# Side-chain changes in a minibinder against a bacterial phosphotransferase EIIB domain

## The starting design

The starting design is a helical minibinder of 66 residues, and its target is a bacterial phosphotransferase system EIIB component type 2/3 domain-containing protein. All structures and binding outcomes described here come from computational prediction, not from measurement.

Target: MGNTIEAKDIENIVVACEAGIGSSLMTVNAMKKKMKAAKLENINIFHKAVSNLDPQTKFIICHEGIKKSVKSKAPEAVVLSFKFFFNDPLFDKLVADIKEGKEIVAN

Starting design: SNAAAVKAILDAFPHFIDTNPSLTEKEIEEFMDDIEEMMKLSEDDQVKMGHRILKKWREREAKKAQ

Backbone model:
């Protein structure tokens, strides 16, 4: 979806997961460290199973393998999908874009 | 190849977390720190360090089980 969200409107970053939470915890941990280093600690980062996603969720990151399920459950969310849980270039780019106040575009 | 071996190790890390629900947030942070140090090494040394990381953490988790 070609959805966008302004950096100033990002209060939460939801890391969506399907069954196991371990890989989502790696992603949450990595993002928390990067956000702390960028002095963006006021943005909440947490994982949520797709089955428990709030349909009104605004911003989600998830592994590419579950992107369809995430979009189905939260149809209005801006969704960024990644391939690698701890070394995906999406993570550093997202933090930099938020720090610079840029518009975030769904991939 | 070493690239394939590195990929296999990197894929094992999230699987280890998924199969060890007793890991605390602090332990996951420590685990991630170990991986980050491994990623600074050459591919050959990454494979060796990756196996050491998994052995270390599997043994730690085994001690928690009675």
């Amino acid at each position: 979806m070609g959805n966008t969200i302004e950096a100033k409107d990002i209060e939460n970053i939801v890391v969506a997961c399907e069954a196991g939470i371990g890989s989502s915890l790696m992603t949450v941990n990595a993002m928390k460290k990067k956000m702390k280093a960028a002095k963006l600690e006021n943005i909440n980062i947490f994982h949520k199973a797709v089955s428990n996603l709030d349909p009104q969720t605004k911003f989600i990151i998830c592994h590419e393998g579950i992107k369809k399920s995430v979009k189905s459950k939260a149809p209005e969310a801006v969704v960024l999908s990644f391939k690698f849980f701890f070394n995906d270039p999406l993570f550093d780019k997202l933090v930099a874009d938020i720090k610079e106040g840029k518009e975030i575009v769904a991939n | 190849s070493n690239a394939a071996a590195v990929k296999a190790i990197l894929d094992a890390f999230p699987h280890f977390i998924d199969t060890n629900p007793s890991l605390t947030e602090k332990e996951i942070e420590e685990f991630m720190d170990d991986i980050e140090e491994m990623m600074k090494l050459s591919e050959d040394d990454q494979v060796k360090m990756g196996h050491r990381i998994l052995k270390k953490w599997r043994e730690r988790e085994a001690k928690k089980a009675q």

The binder lays its first two helices against a helical stretch of the target and the neighboring loops. On helix 1, Leu10 and Phe13 touch the target's Phe86, while Pro14, Ile17 and Asp18 reach the region from Gly20 to Met26. On helix 2, Ile28, Met32 and Ile35 meet the target's Leu25, Met26 and Phe86, respectively, and Asp33 and Glu36 form salt bridges with its Lys33.

Mutations always refer to the binder. Each candidate is built on, and compared with, the best design so far, called the template.

## The contact faces of both helices

The first candidate is P14F+D18E. Pro14 rests on the target's Ser23, Met26 and Phe85, while Asp18 lies against Gly20 and hydrogen-bonds to the backbone of Gly22. The pair is expected to reduce affinity and is dropped. No reliable bound structure emerges. Both replacements are larger and may crowd the target, but their effects cannot be separated here.

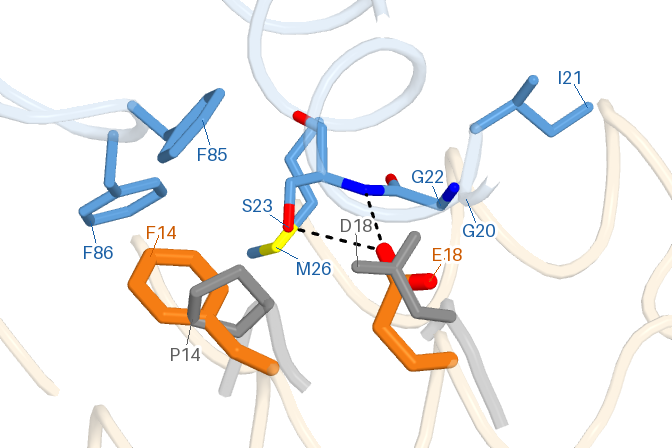
P14F+D18E near the target's Gly20 to Ser23, Met26, Phe85 and Phe86, with old side chains in gray, new ones in orange and target residues in blue. Throughout, dashed lines are the polar contacts of just the one model drawn; the discussion ignores those that don't recur across predictions.

E25N+E29L replaces two glutamates on helix 2. Glu25 has no lasting contact, and Glu29 only grazes the target's Asn29. Predicted affinity is essentially unchanged, so the template stays. The binder's Asn25 remains free, its Leu29 and Met32 now pack against the target's Asn29, and its Leu10 loses Phe86. These small shifts may offset one another.

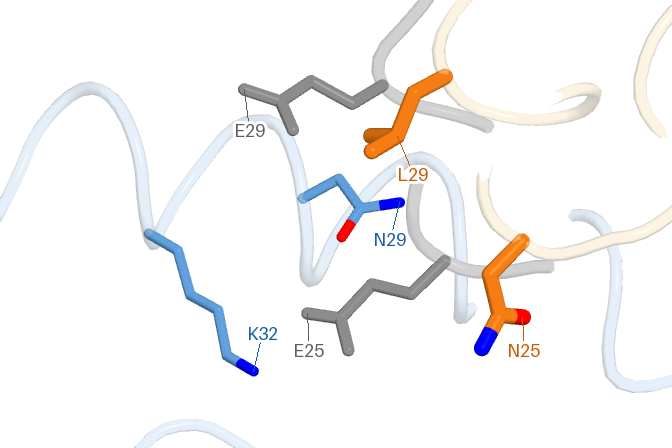
E25N+E29L beside the target's Asn29 and Lys32.

F13I+I35W alters two residues that both lean on the target's Phe86. Affinity is expected to fall, and neither mutation is kept. The model cannot place this binder with confidence. Shrinking one side chain while enlarging the other may spoil the fit around the aromatic ring, though either change could be responsible.

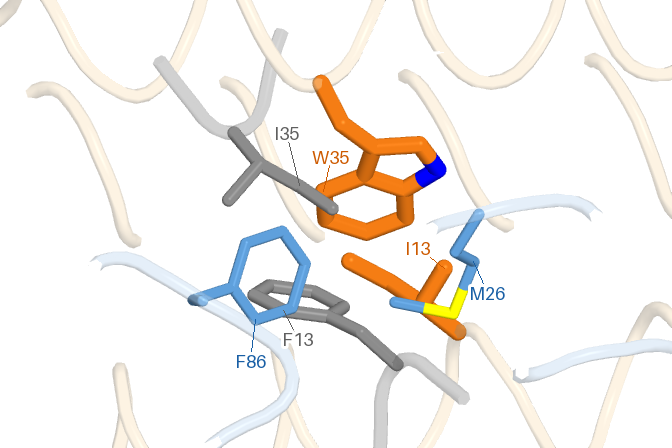
F13I+I35W with the target's Met26 and Phe86.

E29R revisits the glutamate that brushes the target's Asn29. This mutation is expected to reduce affinity sharply and is discarded, with no dependable binding mode found. Since leucine was tolerated here, losing the acid seems an insufficient explanation. A long, positive side chain may be unwelcome near the target's Lys32 and Lys33.

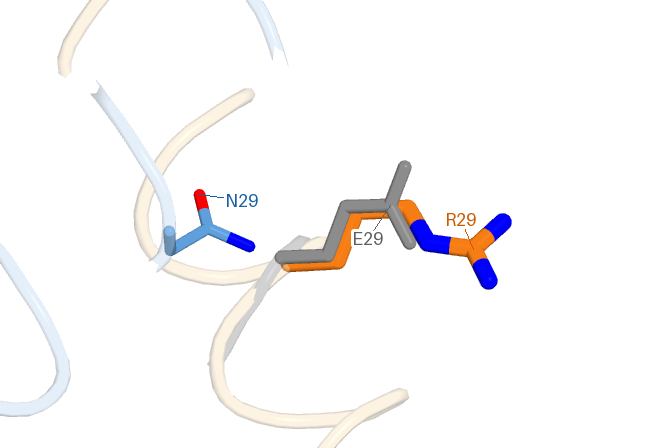
E29R, overlaid on the template's pose, next to the target's Asn29.

E25D+M32Q shortens the unengaged Glu25 and replaces Met32, which lies on the target's Met26. The combination is expected to enhance affinity and becomes the template. Asp25 now touches the target's Leu25, while Gln32 packs against Met26 and Asn29 and hydrogen-bonds to the former's backbone and to the latter. On helix 1, Asp18 trades its bond to the target's Gly22 for one to Ser23, and Pro14 leaves Ser23. Glutamine plausibly helps by adding polar anchoring at a length similar to methionine's, but Asp25 may share the credit.

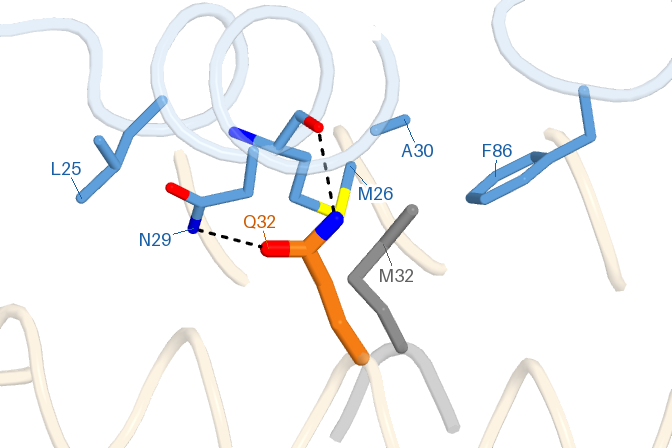
M32Q among the target's Leu25, Met26, Asn29, Ala30 and Phe86.

## Helix 1 beside the target's Gly22 and Met26

I17V removes one carbon from a side chain that sits on the target's Gly22 and Met26. A large gain in affinity is predicted, and the mutation is carried forward. Val17 keeps the same partners, while the binder's Pro14 loses Met26, so the contacts alone do not explain the gain. Possibly the smaller residue lets the helix settle closer to the target.

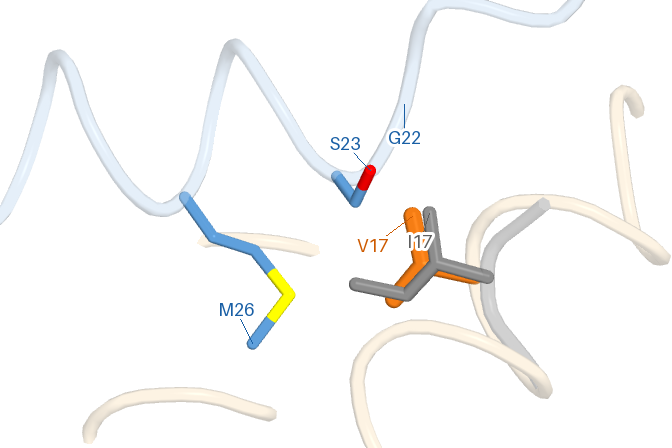
I17V facing the target's Gly22, Ser23 and Met26.

P14F now appears alone, at a proline whose remaining partner is the target's Phe85. It is expected to reduce affinity greatly, and proline stays. Phe14 spreads across the target's Ser23, Met26, Phe85 and Phe86, but the binder's Phe13 loses its hold on Phe86. The bulky ring seems to gain its contacts at the expense of the existing fit.

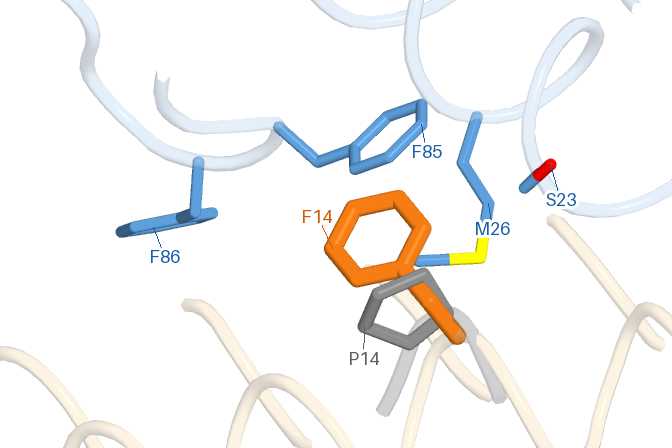
P14F with the target's Ser23, Met26, Phe85 and Phe86.

## The acidic end of helix 2

E37D shortens a glutamate that has no consistent partner on the target. The prediction shows no appreciable change in affinity, and the template is retained. Asp37 is just as detached, as befits a position outside the interface.

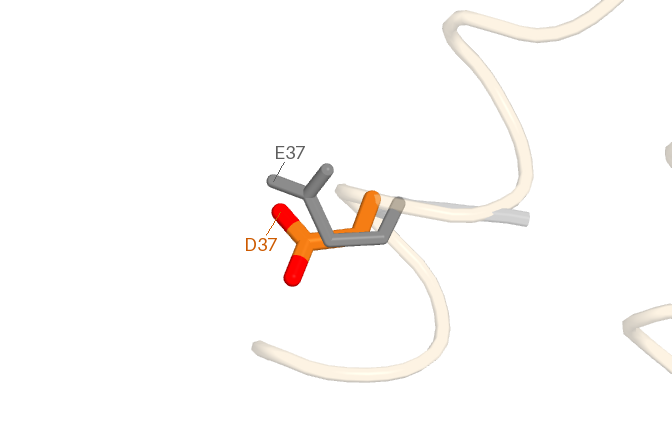
E37D, with no target residue near enough to be drawn.

D33N neutralizes an aspartate that forms a salt bridge with the target's Lys33. Lower affinity is expected, so the mutation is set aside. Asn33 still hydrogen-bonds to the lysine, but the charge pairing is gone, and the binder's Met39 loses a contact it had been making with Phe86. In this template, a neutral amide appears to be an incomplete substitute for the acid.

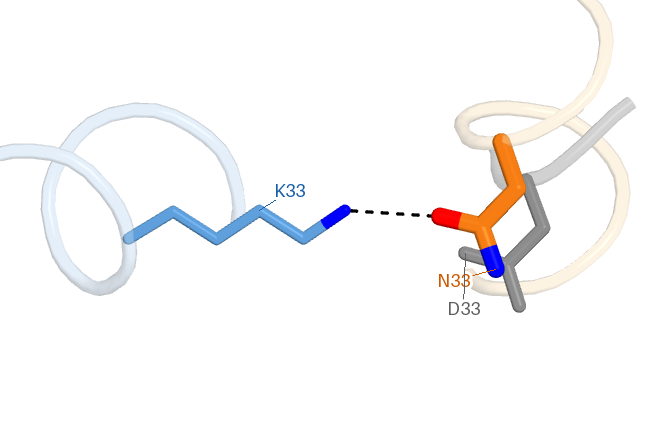
D33N opposite the target's Lys33.

## Around the target's aromatic loop and Leu25

P14V+E43L replaces the proline on the target's Phe85 and a helix 3 glutamate that makes no regular contact. Together they are expected to enhance affinity, and both enter the template. Val14 touches Phe85 and Phe86, and the binder's Val17 and Asp18 gain packing against Ser23, although its Asp33 loses the salt bridge to Lys33. Leu43 stays clear of the target. Valine may fill the space without the crowding of phenylalanine, but an indirect effect of Leu43 cannot be excluded.

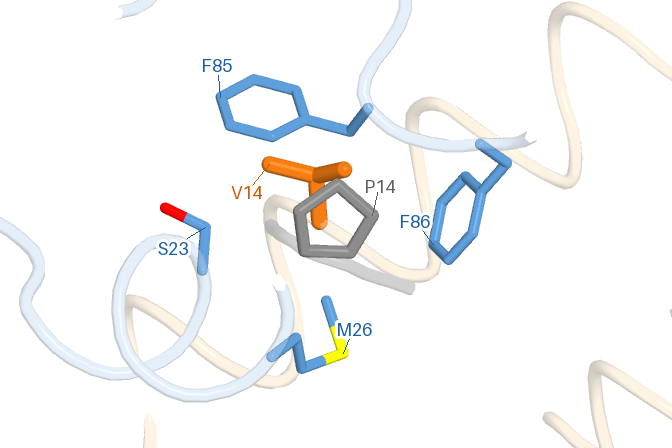
P14V near the target's Ser23, Met26, Phe85 and Phe86.

I28M changes a branched residue that presses on the target's Leu25. Expected affinity drops steeply, and isoleucine is kept. Met28 reaches both Leu25 and Met26, yet the binder's Asp25 loses Leu25 and its Met39 loses Phe86. Losses at both ends of helix 2 suggest that the longer side chain shifts the whole helix.

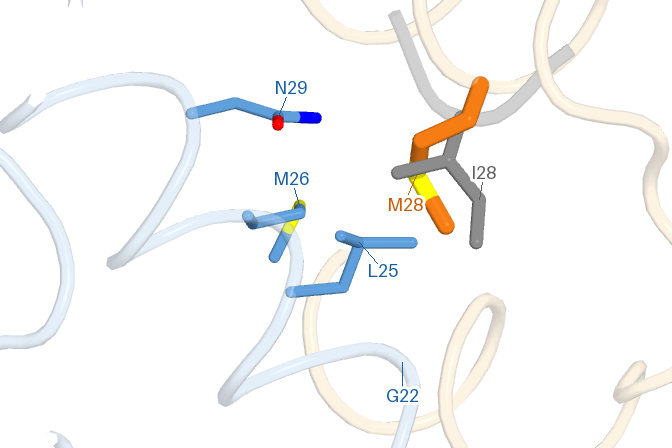
I28M with the target's Gly22, Leu25, Met26 and Asn29.

## Polar contacts and their neighbors

D18S+E36Q removes two negative charges. In the current template, Asp18 packs against the target's Gly20 and Ser23 and hydrogen-bonds to the backbone of Gly22 and Ser23, as well as to the Ser23 side chain. Glu36 pairs with the target's Lys33. The candidate is expected to reduce affinity substantially and is not adopted. Its placement on the target is uncertain. Serine may be too short to replace the aspartate's bonds, and glutamine cannot form a salt bridge, but this pair does not show which matters more.

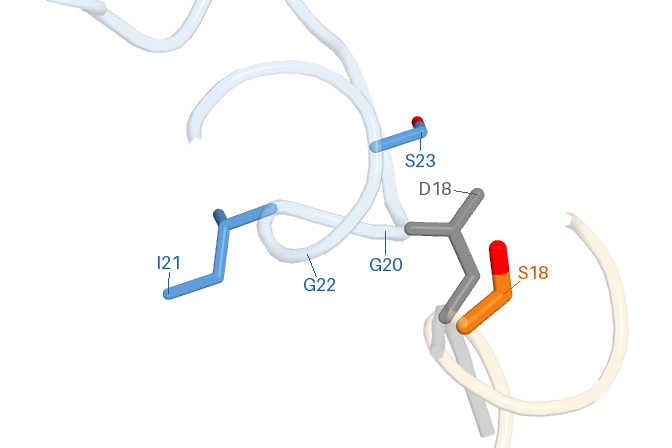
D18S, overlaid on the template's pose, beside the target's Gly20, Ile21, Gly22 and Ser23.

D25W puts a large aromatic ring in place of the aspartate touching the target's Leu25. The model predicts much weaker binding, leaving the template as it is. Trp25 gives up Leu25 and instead packs against and hydrogen-bonds to the target's Asn29. The ring is probably too large to sit where aspartate does, and its new partner does not appear to compensate.

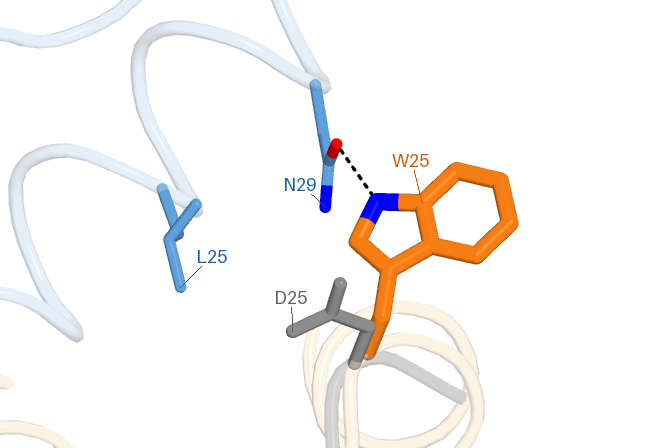
D25W with the target's Leu25 and Asn29.

Q32K replaces the glutamine that packs against and hydrogen-bonds to the target's Met26 and Asn29. A severe loss of affinity is expected, so glutamine remains. The prediction yields no trustworthy complex. Lysine cannot accept hydrogen bonds as an amide can, and it would bring a charge into a partly nonpolar site where methionine was also accommodated.

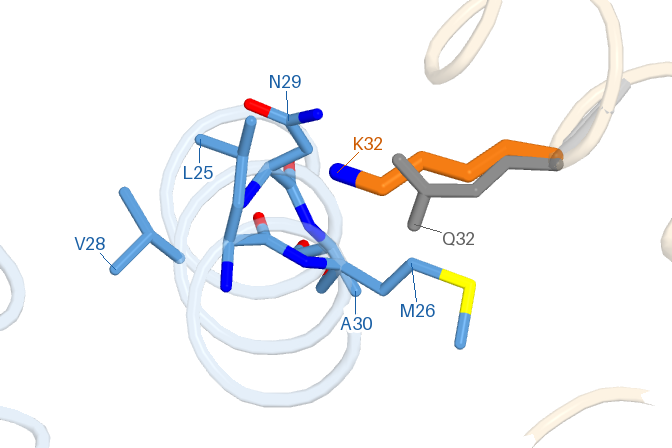
Q32K, overlaid on the template's pose, among the target's Leu25, Met26, Val28, Asn29 and Ala30.

F13H exchanges the ring resting on the target's Phe86 for a smaller, more polar one. The exchange is expected to reduce affinity and is not retained. His13 makes no persistent contact with the target, which suggests that this position needs hydrophobic surface as well as a flat ring.

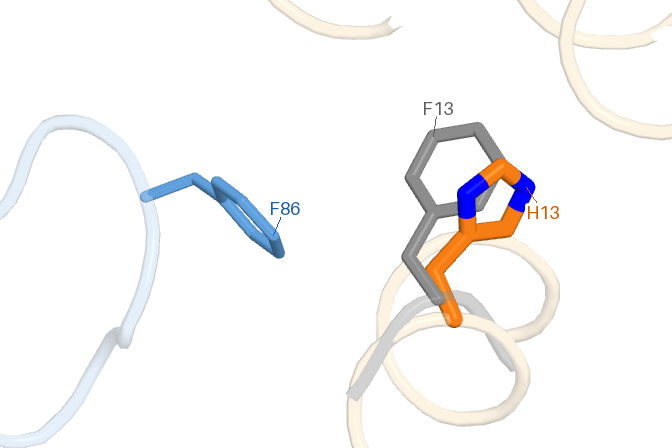
F13H near the target's Phe86.

E36Q, on its own, neutralizes the glutamate paired with the target's Lys33. Affinity is expected to fall sharply, and the template stands. No well-defined bound arrangement is obtained. Because glutamine is nearly the same shape, the missing charge is the likely cause. This mutation could account for the D18S+E36Q result by itself, leaving the cost of D18S unknown.

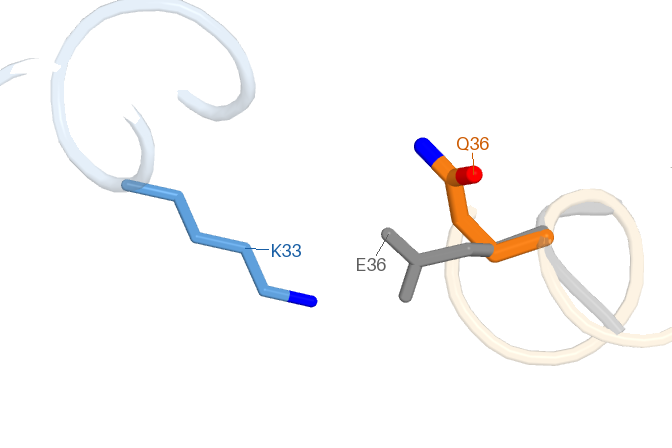
E36Q, overlaid on the template's pose, opposite the target's Lys33.

## The final design and the target's preferences

The best design carries P14V+I17V+E25D+M32Q+E43L. Its interface is modelled with confidence, and its predicted affinity is far higher than that of the starting design.

Final design: SNAAAVKAILDAFVHFVDTNPSLTDKEIEEFQDDIEEMMKLSLDDQVKMGHRILKKWREREAKKAQ

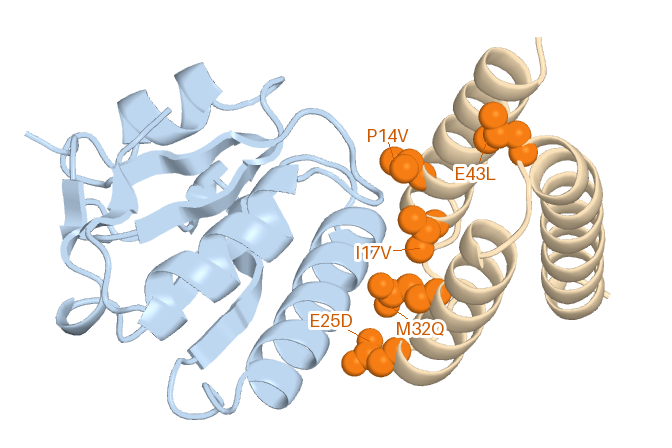
The final complex, with the target in pale blue, the binder in pale orange and the side chains that differ from the start as orange spheres.

The predictions favor a hydrophobic cradle for the target's Phe86, formed by the binder's Leu10, Phe13, Val14, Ile35 and Met39, with phenylalanine preferred to histidine at position 13. They favor compact, branched side chains at binder positions 14, 17 and 28. The clearest evidence is for Val17, which faces the target's Gly22, Ser23 and Met26, and for Ile28 against its Leu25.

Among polar contacts, they favor an acid at binder position 36 for the target's Lys33, with weaker support for one at position 33. Gln32 suits the target's Met26 and Asn29, and Asp25 fits beside its Leu25, although the two were introduced together. Asp18 bonds to the target's Gly22 and Ser23 but was never changed alone.

The changes to avoid, by these predictions, are bulky rings at binder positions 14 and 25, methionine at 28, positive charges at 29 and 32, and neutralizing Glu36. Against this target, a side chain that touches more residues is often predicted to be worse than a smaller one that leaves the surrounding fit intact.